Reshaping a minibinder for a cellobiose-specific IIA protein

A leucine on one of the target's helices lay in the midst of this binding site, tucked against the hydrophobic face of the starting binder and flanked by polar and charged neighbors. The target was the cellobiose-specific IIA component of a Propionibacterium phosphotransferase system (PTS), and the binder was a helical miniprotein of 83 residues.

Target sequence: MPPSSTVWLMDDGRSGAPAGASSQPDNPTSELSTFSFRIIALAGEAHSLAVQSIRASQHSDFAEAGTLLERAEARLTDCHEVQTEALTAHARGEQLPVDILLIHAQDHLSMASTMIEDAQVFLDIYRRLATSPANPIPLEE

Starting binder: MSEIERRMEKLIEALRRLFKNGDDEDLEEVAERVDEFAEVAREEGKSDIADSAKFIYDKIRSKPGDDRKDYIEALIIFLELVV

The predicted pose of the binder on its target:
Amino acid sequence: MPPSSTVWLMDDGRSGAPAGASSQPDNPTSELSTFSFRIIALAGEAHSLAVQSIRASQHSDFAEAGTLLERAEARLTDCHEVQTEALTAHARGEQLPVDILLIHAQDHLSMASTMIEDAQVFLDIYRRLATSPANPIPLEE
Amino acid sequence: MSEIERRMEKLIEALRRLFKNGDDEDLEEVAERVDEFAEVAREEGKSDIADSAKFIYDKIRSKPGDDRKDYIEALIIFLELVV
Repeated sequence: MPPSSTVWLMDDGRSGAPAGASSQPDNPTSELSTFSFRIIALAGEAHSLAVQSIRASQHSDFAEAGTLLERAEARLTDCHEVQTEALTAHARGEQLPVDILLIHAQDHLSMASTMIEDAQVFLDIYRRLATSPANPIPLEE
Repeated sequence: MSEIERRMEKLIEALRRLFKNGDDEDLEEVAERVDEFAEVAREEGKSDIADSAKFIYDKIRSKPGDDRKDYIEALIIFLELVV
């Protein structure tokens, strides 16, 4: 009997909203939100694509699973580009709170990276099960 | 001091030499130290840190001379914040 599909709780209890944010658009807090938002959005897309890849693997749609995984990896690469952009801006002397950016974004990046690694393993497993000469177990639709 | 902290320190030392001198031998040393750091980070279940460090190193490697200095500093900052 396959394990039940259960959506885990989302951890959104972080406190880090800057106090006294200015209404002016050149506030460093506004620029941090832009980098953090971009990383979180890209990581979420990467995670979703990796999950879809696992589902495609379960249904023996291995070409689709591979395409979805490639797209997930591209989104994770985009996360790294944004992270590097934030770090180089800080190195050039821009007023960015790099530690806050890394804390906020690192959890999402870690989740997406782990899911992509797992999706690769599941692709390999399901591909081998589908080609096994013993009694392969058909997936239910 | 943990193993990942020891590898971070060796990598940062190599990065500082590359920043100062900029020659190919220093770049090769940084490549080796990045690989060693990434291996330890993955063994500790921190593959995202290993991937980020390697990504920034690839930016360093792709830039000649003084153009790489911002990326060298970016990698040092990253390591000091996440380790």

The binder's third helix made mostly polar contacts, including hydrogen bonds to target Gln83 and Gln106 and a salt bridge to Glu81. Its fourth helix covered the leucine, target Leu87, and reached along to Ala91 and Arg92. Each variant was built on and compared with the best design so far, called the template. All structures and outcomes here were computed with a model, so they are plausible but untested by experiment.

1. V30A+P64K was computed to be unfavorable. Neither binder Val30, in the second helix, nor Pro64, in a loop, had a lasting contact with the target, yet the variant could not be placed on it reliably. The contacts did not explain this, although a smaller hydrophobic side chain or the loss of a rigid proline might have loosened the binder's fold.

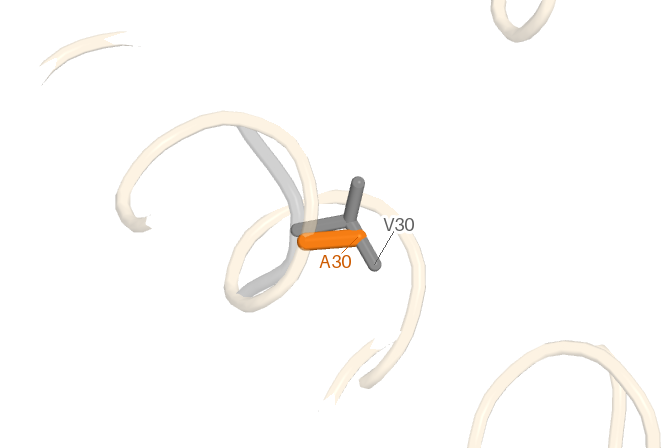
V30A, with the variant overlaid on the earlier pose, the old side chain gray and the new one orange; target residues, blue in close-ups, are too distant to appear. The close-ups each come from a single predicted structure, whose polar contacts are dashed; the description keeps to bonds found in a majority of the models.

2. R33K left predicted binding about the same. This replacement in the binder's second helix kept the positive charge, and neither side chain engaged the target steadily. The starting design remained the template.

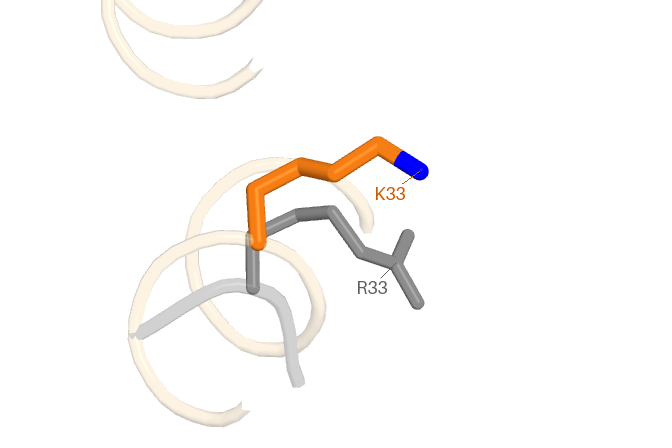
R33K, with no target residue near enough to draw.

3. With D70Q+E73F, predicted binding was weaker. In the binder's fourth helix, Asp70 had formed a salt bridge with target Arg92, and Glu73 had rested against target Ala91. The variant had no dependable binding position. Losing negative charge near the arginine or adding a bulky ring could have been responsible.

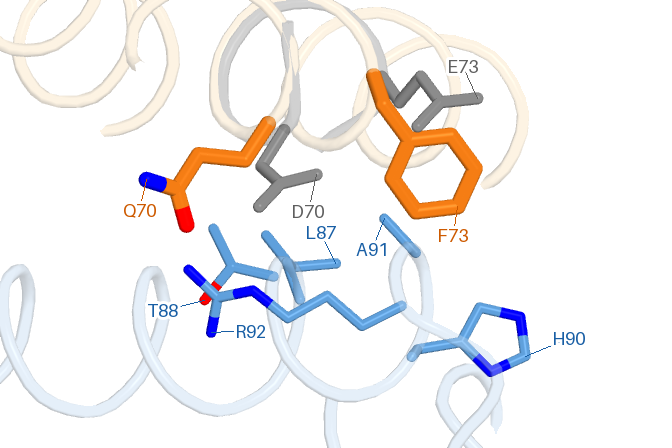
D70Q+E73F overlaid on the earlier pose, near target Leu87, Ala91 and Arg92.

4. D70G+I77L was predicted to diminish binding. Binder Asp70 had paired with target Arg92, while binder Ile77 had fitted against target Leu87, His90 and Ala91. Glycine removes the charge and tends to destabilize helices, and leucine branches differently from isoleucine. The modelled complex was too uncertain to show which mattered.

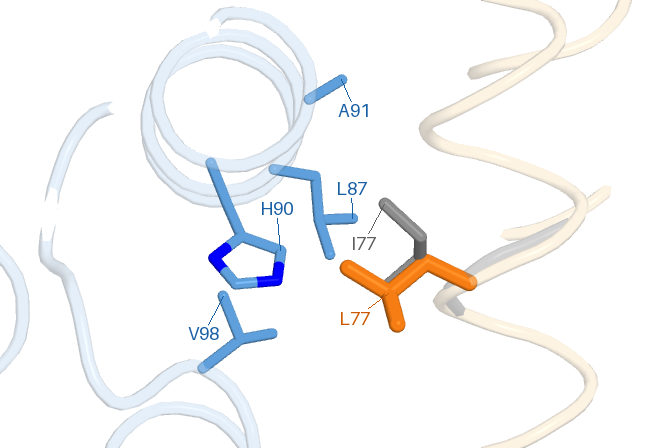
I77L overlaid on the earlier pose, with target Leu87, His90, Ala91 and Val98.

5. D70Q+F78N was computed to be unfavorable, and no reliable complex emerged. Besides neutralizing binder Asp70, it replaced binder Phe78, which had lain against target Leu87. A small polar amide is probably a poor partner for leucine, but its effect could not be separated from the lost charge.

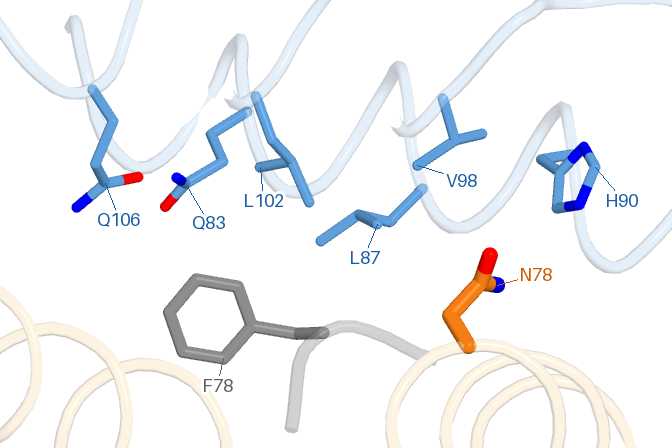
F78N overlaid on the earlier pose, among target Gln83, Leu87, Val98 and Leu102.

6. For I56L+Y71W, predicted binding was weaker. Binder Ile56, in the third helix, had only grazed target Thr84 and Leu87, while binder Tyr71, in the fourth, had covered target Thr84 and Thr88. The variant's placement was uncertain. Both positions faced Thr84, so either change in shape may have disturbed the fit there.

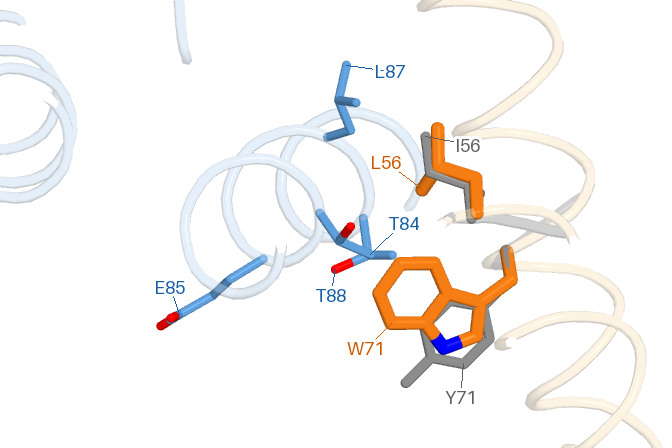
I56L+Y71W overlaid on the earlier pose, beside target Thr84, Glu85, Leu87 and Thr88.

7. F55L alone was predicted to diminish binding. Phe55, in the binder's third helix, had pressed against target His80 and Glu81, and with leucine the model found no convincing arrangement. Since leucine is also hydrophobic, the reach and flat face of the ring probably mattered.

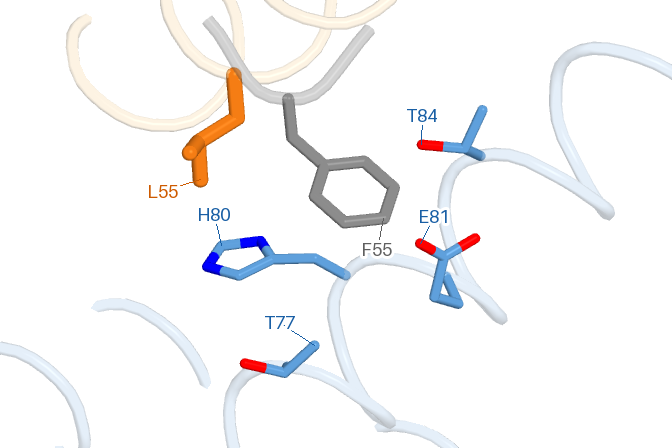
F55L with target Thr77, His80, Glu81 and Thr84.

8. D51S alone was predicted to boost binding. Asp51, in the binder's third helix, had placed a negative charge close to target Glu117. Serine merely brushed target His80, so the gain probably came from relieving repulsion. This variant became the template.

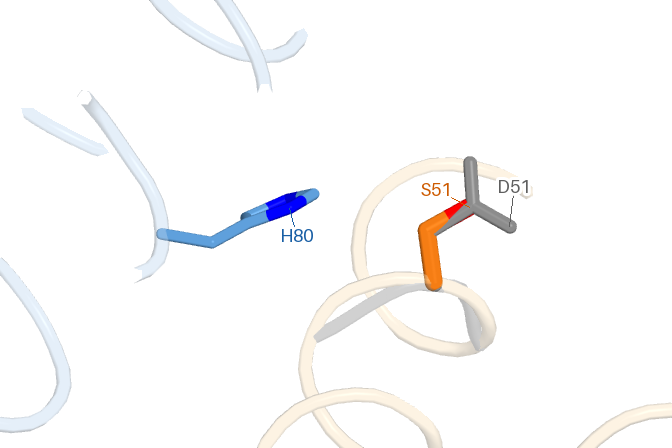
D51S near target His80, with the old binder overlaid on the new pose.

9. Y71K was computed to be unfavorable. Binder Tyr71 had contacted target Thr84 and Thr88, whereas lysine kept only Thr84 and brought a positive charge near target Arg92. Binder Ala74 also lost touch with Thr88. New hydrogen bonds, from binder Asp48 to target Ser110 and binder Ser52 to target His80, apparently did not offset the poorer packing and the repulsion.

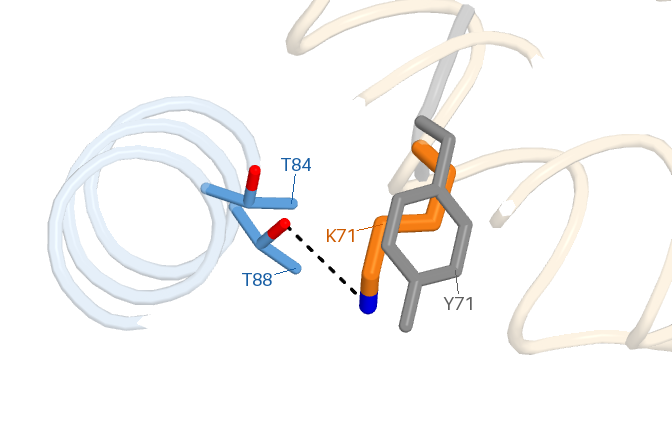
Y71K with target Thr84 and Thr88.

10. Predicted binding was weaker with F55Y+I76V. Binder Tyr55 met target His80 and Glu81 just as phenylalanine had, and position 76 in the fourth helix had no steady target partner before or after. Binder Phe78 even gained a contact with target Gln83, so the contacts offered no clear reason for the decline.

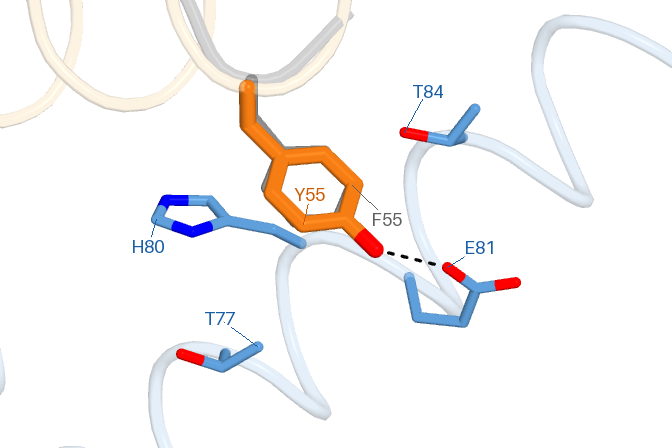
F55Y beside target Thr77, His80, Glu81 and Thr84.

11. Y71W+E73Q was computed to be strongly unfavorable, leaving no trustworthy complex. In the template, binder Tyr71 had sat on target Thr84 and Thr88, while binder Glu73 only skimmed target Ala91. Tryptophan had now appeared in two unfavorable variants, suggesting that its larger ring fitted poorly, though it was never tried alone.

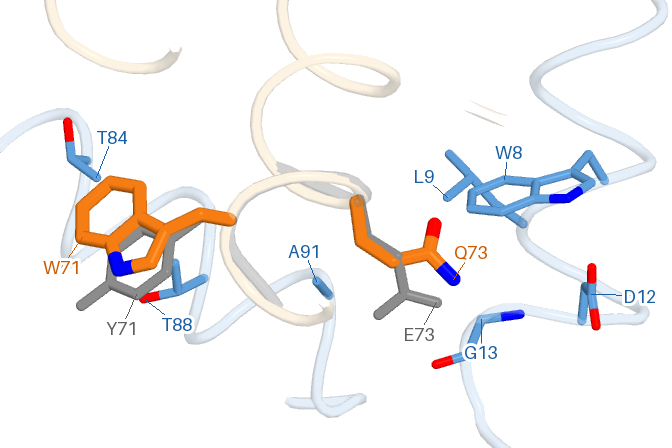
Y71W+E73Q overlaid on the earlier pose, with target residues including Trp8, Thr84, Thr88 and Ala91.

12. F19Y+F55Y was predicted to diminish binding. Position 19, in the binder's first helix, made no lasting target contact with either ring. Binder Tyr55 still lay against target His80 and Glu81, but the salt bridge from binder Lys59 to Glu81 disappeared. F55Y was shared with variant 10, which cast suspicion on its added hydroxyl.

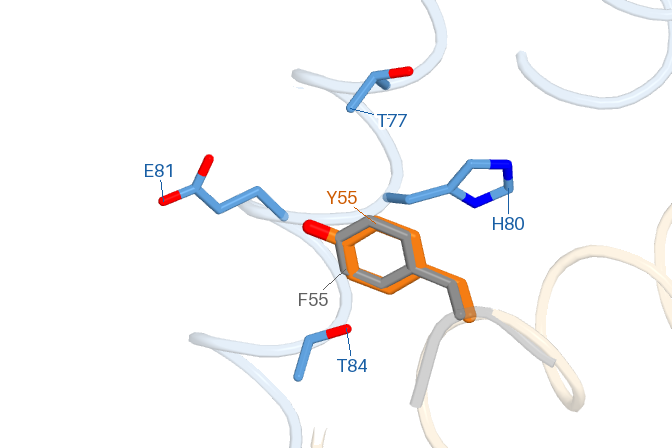
F55Y and the surrounding target Thr77, His80, Glu81 and Thr84.

13. I76V by itself was computed to be roughly neutral and was not kept. Neither side chain at this binder position held a steady contact with the target. The result pointed to F55Y as the likely liability in variant 10.

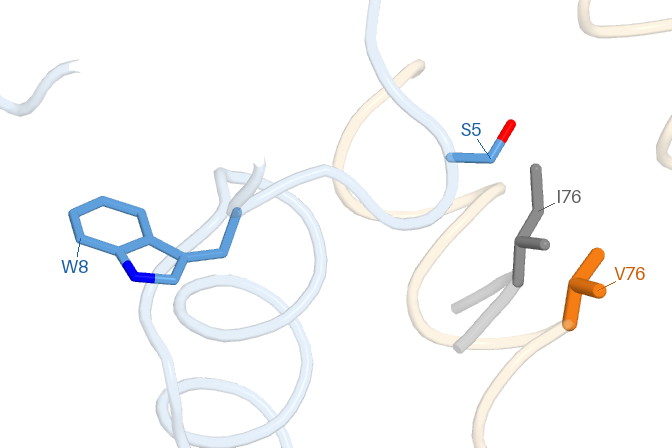
I76V with target Ser5 and Trp8.

14. With A74I+E80G, predicted binding was much weaker, and the binder's position became uncertain. Binder Ala74 had nestled against target Leu87 and Thr88, where isoleucine may have been too large. Binder Glu80 had no regular target partner, but glycine could have destabilized the end of the fourth helix. Either replacement might have done the damage.

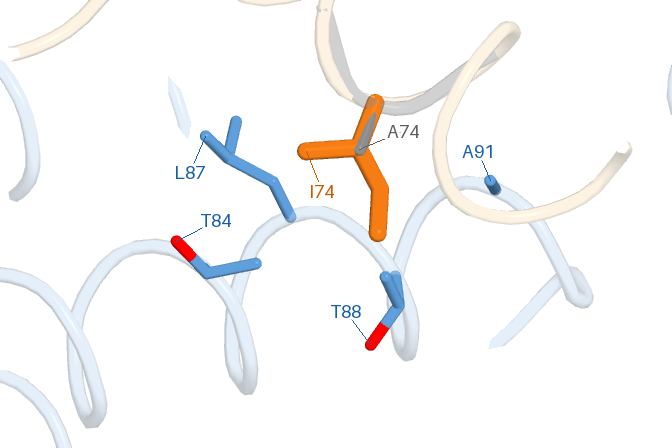
A74I overlaid on the earlier pose, facing target Thr84, Leu87, Thr88 and Ala91.

15. Y71Q+E73Q was predicted to diminish binding sharply. The binder gave up the ring that had covered target Thr84 and Thr88, along with an acid lightly touching target Ala91, and could no longer be positioned with confidence. Lost packing was a plausible cause, but E73Q also occurred in variant 11 and may have contributed to both large declines.

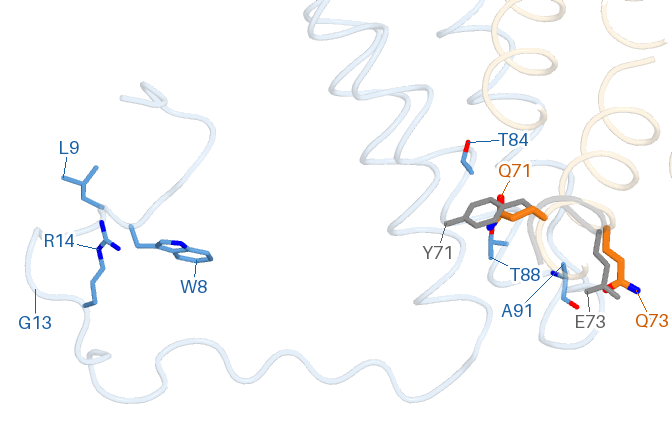
Y71Q+E73Q with target residues including Trp8, Arg14, Thr84, Thr88 and Ala91.

16. I56S was computed to be strongly unfavorable and gave no well-defined complex. The light contacts of binder Ile56 with target Thr84 and Leu87 hardly accounted for so large an effect. Its hydrophobic bulk may also have braced the binder's own helices, a job that a small polar serine would do poorly.

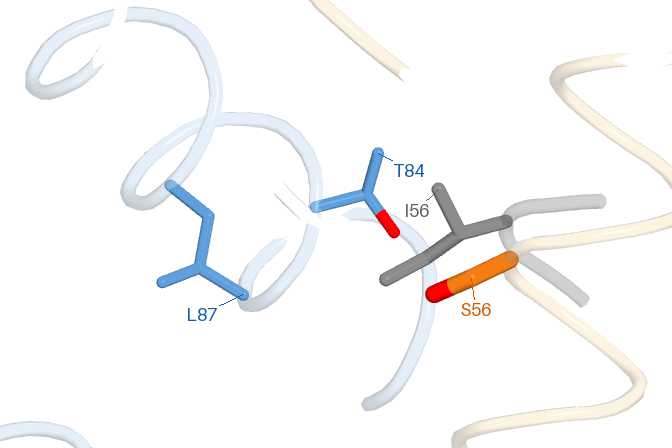
I56S near target Thr84 and Leu87.

17. With S52Q+Y71K, predicted binding was stronger. Ser52, in the binder's third helix, had hydrogen-bonded to target Gln83. The longer glutamine bonded to target Thr84 and to both the backbone and side chain of His80, while lying against His80 and Gln83. Nearby, binder Ser47 and Asp48 gained hydrogen bonds to target Glu117 and Ser110, respectively, and binder Ser51 settled against His80. As in variant 9, binder Lys71 touched target Thr84 and sat near the like charge of Arg92, and both it and binder Ala74 lost target Thr88. Because Y71K alone had been unfavorable on the same template, the gain could be traced to S52Q, probably through the reach of its amide. Both replacements entered the template.

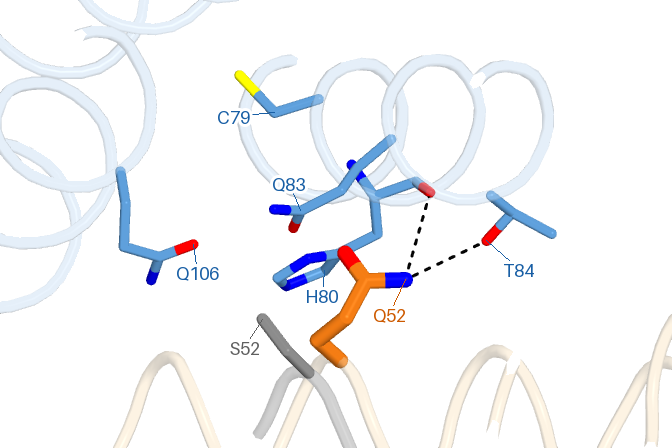
S52Q with target Cys79, His80, Gln83, Thr84 and Gln106.

18. F19Y+D70Y was computed to be favorable. Binder position 70 traded its salt bridge with target Arg92 for a ring lying against Ala91 and Arg92, while binder Tyr19 had no steady target contact. The fourth helix's other contacts shifted too: Glu73 gained packing against target Ala91, and Leu81 against target Asp99 and Leu102, while Ile77 lost target His90 and Ala91. The salt bridge thus appeared dispensable, perhaps because tyrosine supplied a broad surface that glutamine and glycine had not. D70Y seemed the likelier contributor, but neither replacement was tested alone. Both were carried forward.

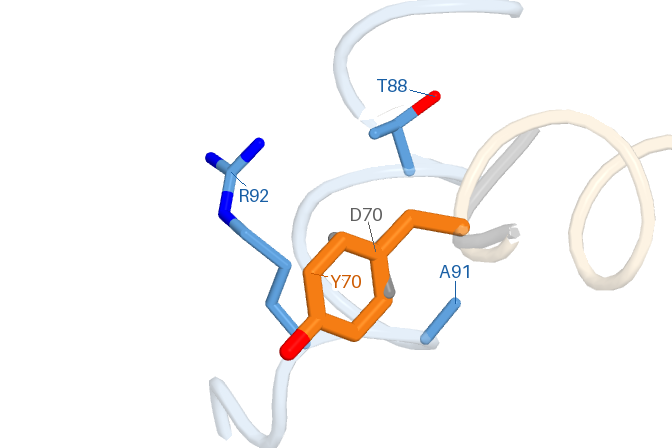
D70Y near target Thr88, Ala91 and Arg92, with the old binder overlaid on the new pose.

19. I76V+E80N was predicted to diminish binding greatly. Neither binder position had engaged the target steadily, and the variant had no reliable placement, so contacts left the result unexplained. I76V had been neutral on an earlier template, making E80N the main suspect. Like glycine in variant 14, asparagine removes a charge and suits a helix less well than glutamate.

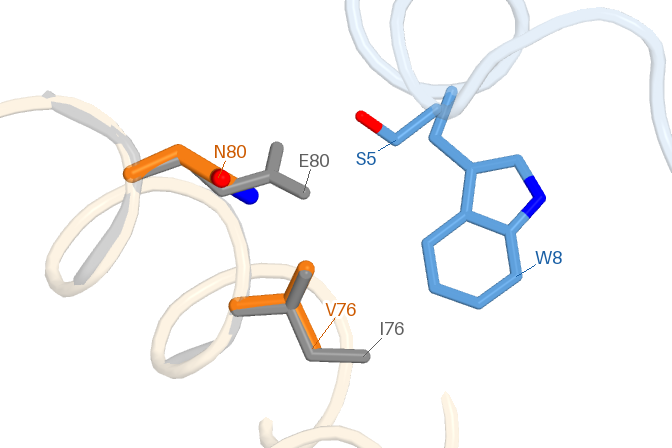
I76V+E80N overlaid on the earlier pose, with target Ser5 and Trp8.

The best design was variant 18, which carried F19Y+D51S+S52Q+D70Y+Y71K. Its predicted binding was much stronger than that of the starting design, and its interface was modelled with confidence.

Final binder: MSEIERRMEKLIEALRRLYKNGDDEDLEEVAERVDEFAEVAREEGKSDIASQAKFIYDKIRSKPGDDRKYKIEALIIFLELVV

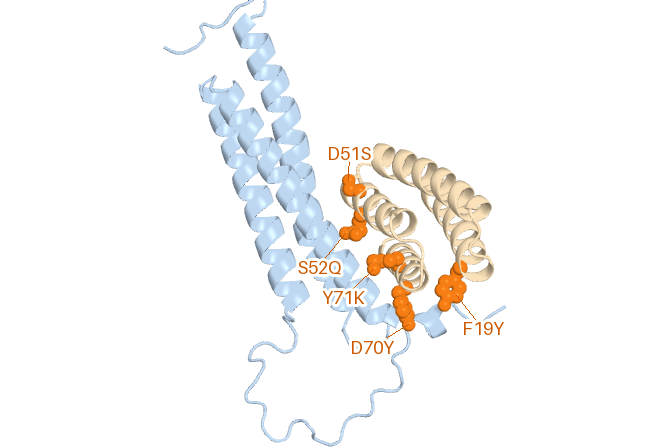
The final complex, with the target pale blue, the binder pale orange and the side chains that differ from the start shown as orange spheres.

On the binder's third helix, the predictions favored a polar network around target His80, Gln83 and Thr84. It called for a long hydrogen-bonding glutamine at binder position 52 and a small neutral residue at 51, in place of an acid near target Glu117. Binder Ser47 bonded to that glutamate, Asp48 to target Gln106 and Ser110, and Lys59 paired with target Glu81, though those binder positions were never varied. Phenylalanine was preferred at 55 over leucine and apparently tyrosine, and isoleucine at 56 was strongly preferred over serine.

On the fourth helix, the predictions favored hydrophobic cover for target Leu87 from binder Ala74, Ile77 and Phe78, with binder Leu81 against target Val98, Asp99 and Leu102, and a tyrosine at 70 against target Ala91 and Arg92. Binder Lys71 reached target Thr84 and Thr88 in the final model, but tyrosine had fared better in the only direct comparison. Evidence from paired replacements was less certain, but it argued against tryptophan at binder position 71, extra bulk at 74, a small polar residue at 78, and giving up the glutamates at 73 and 80.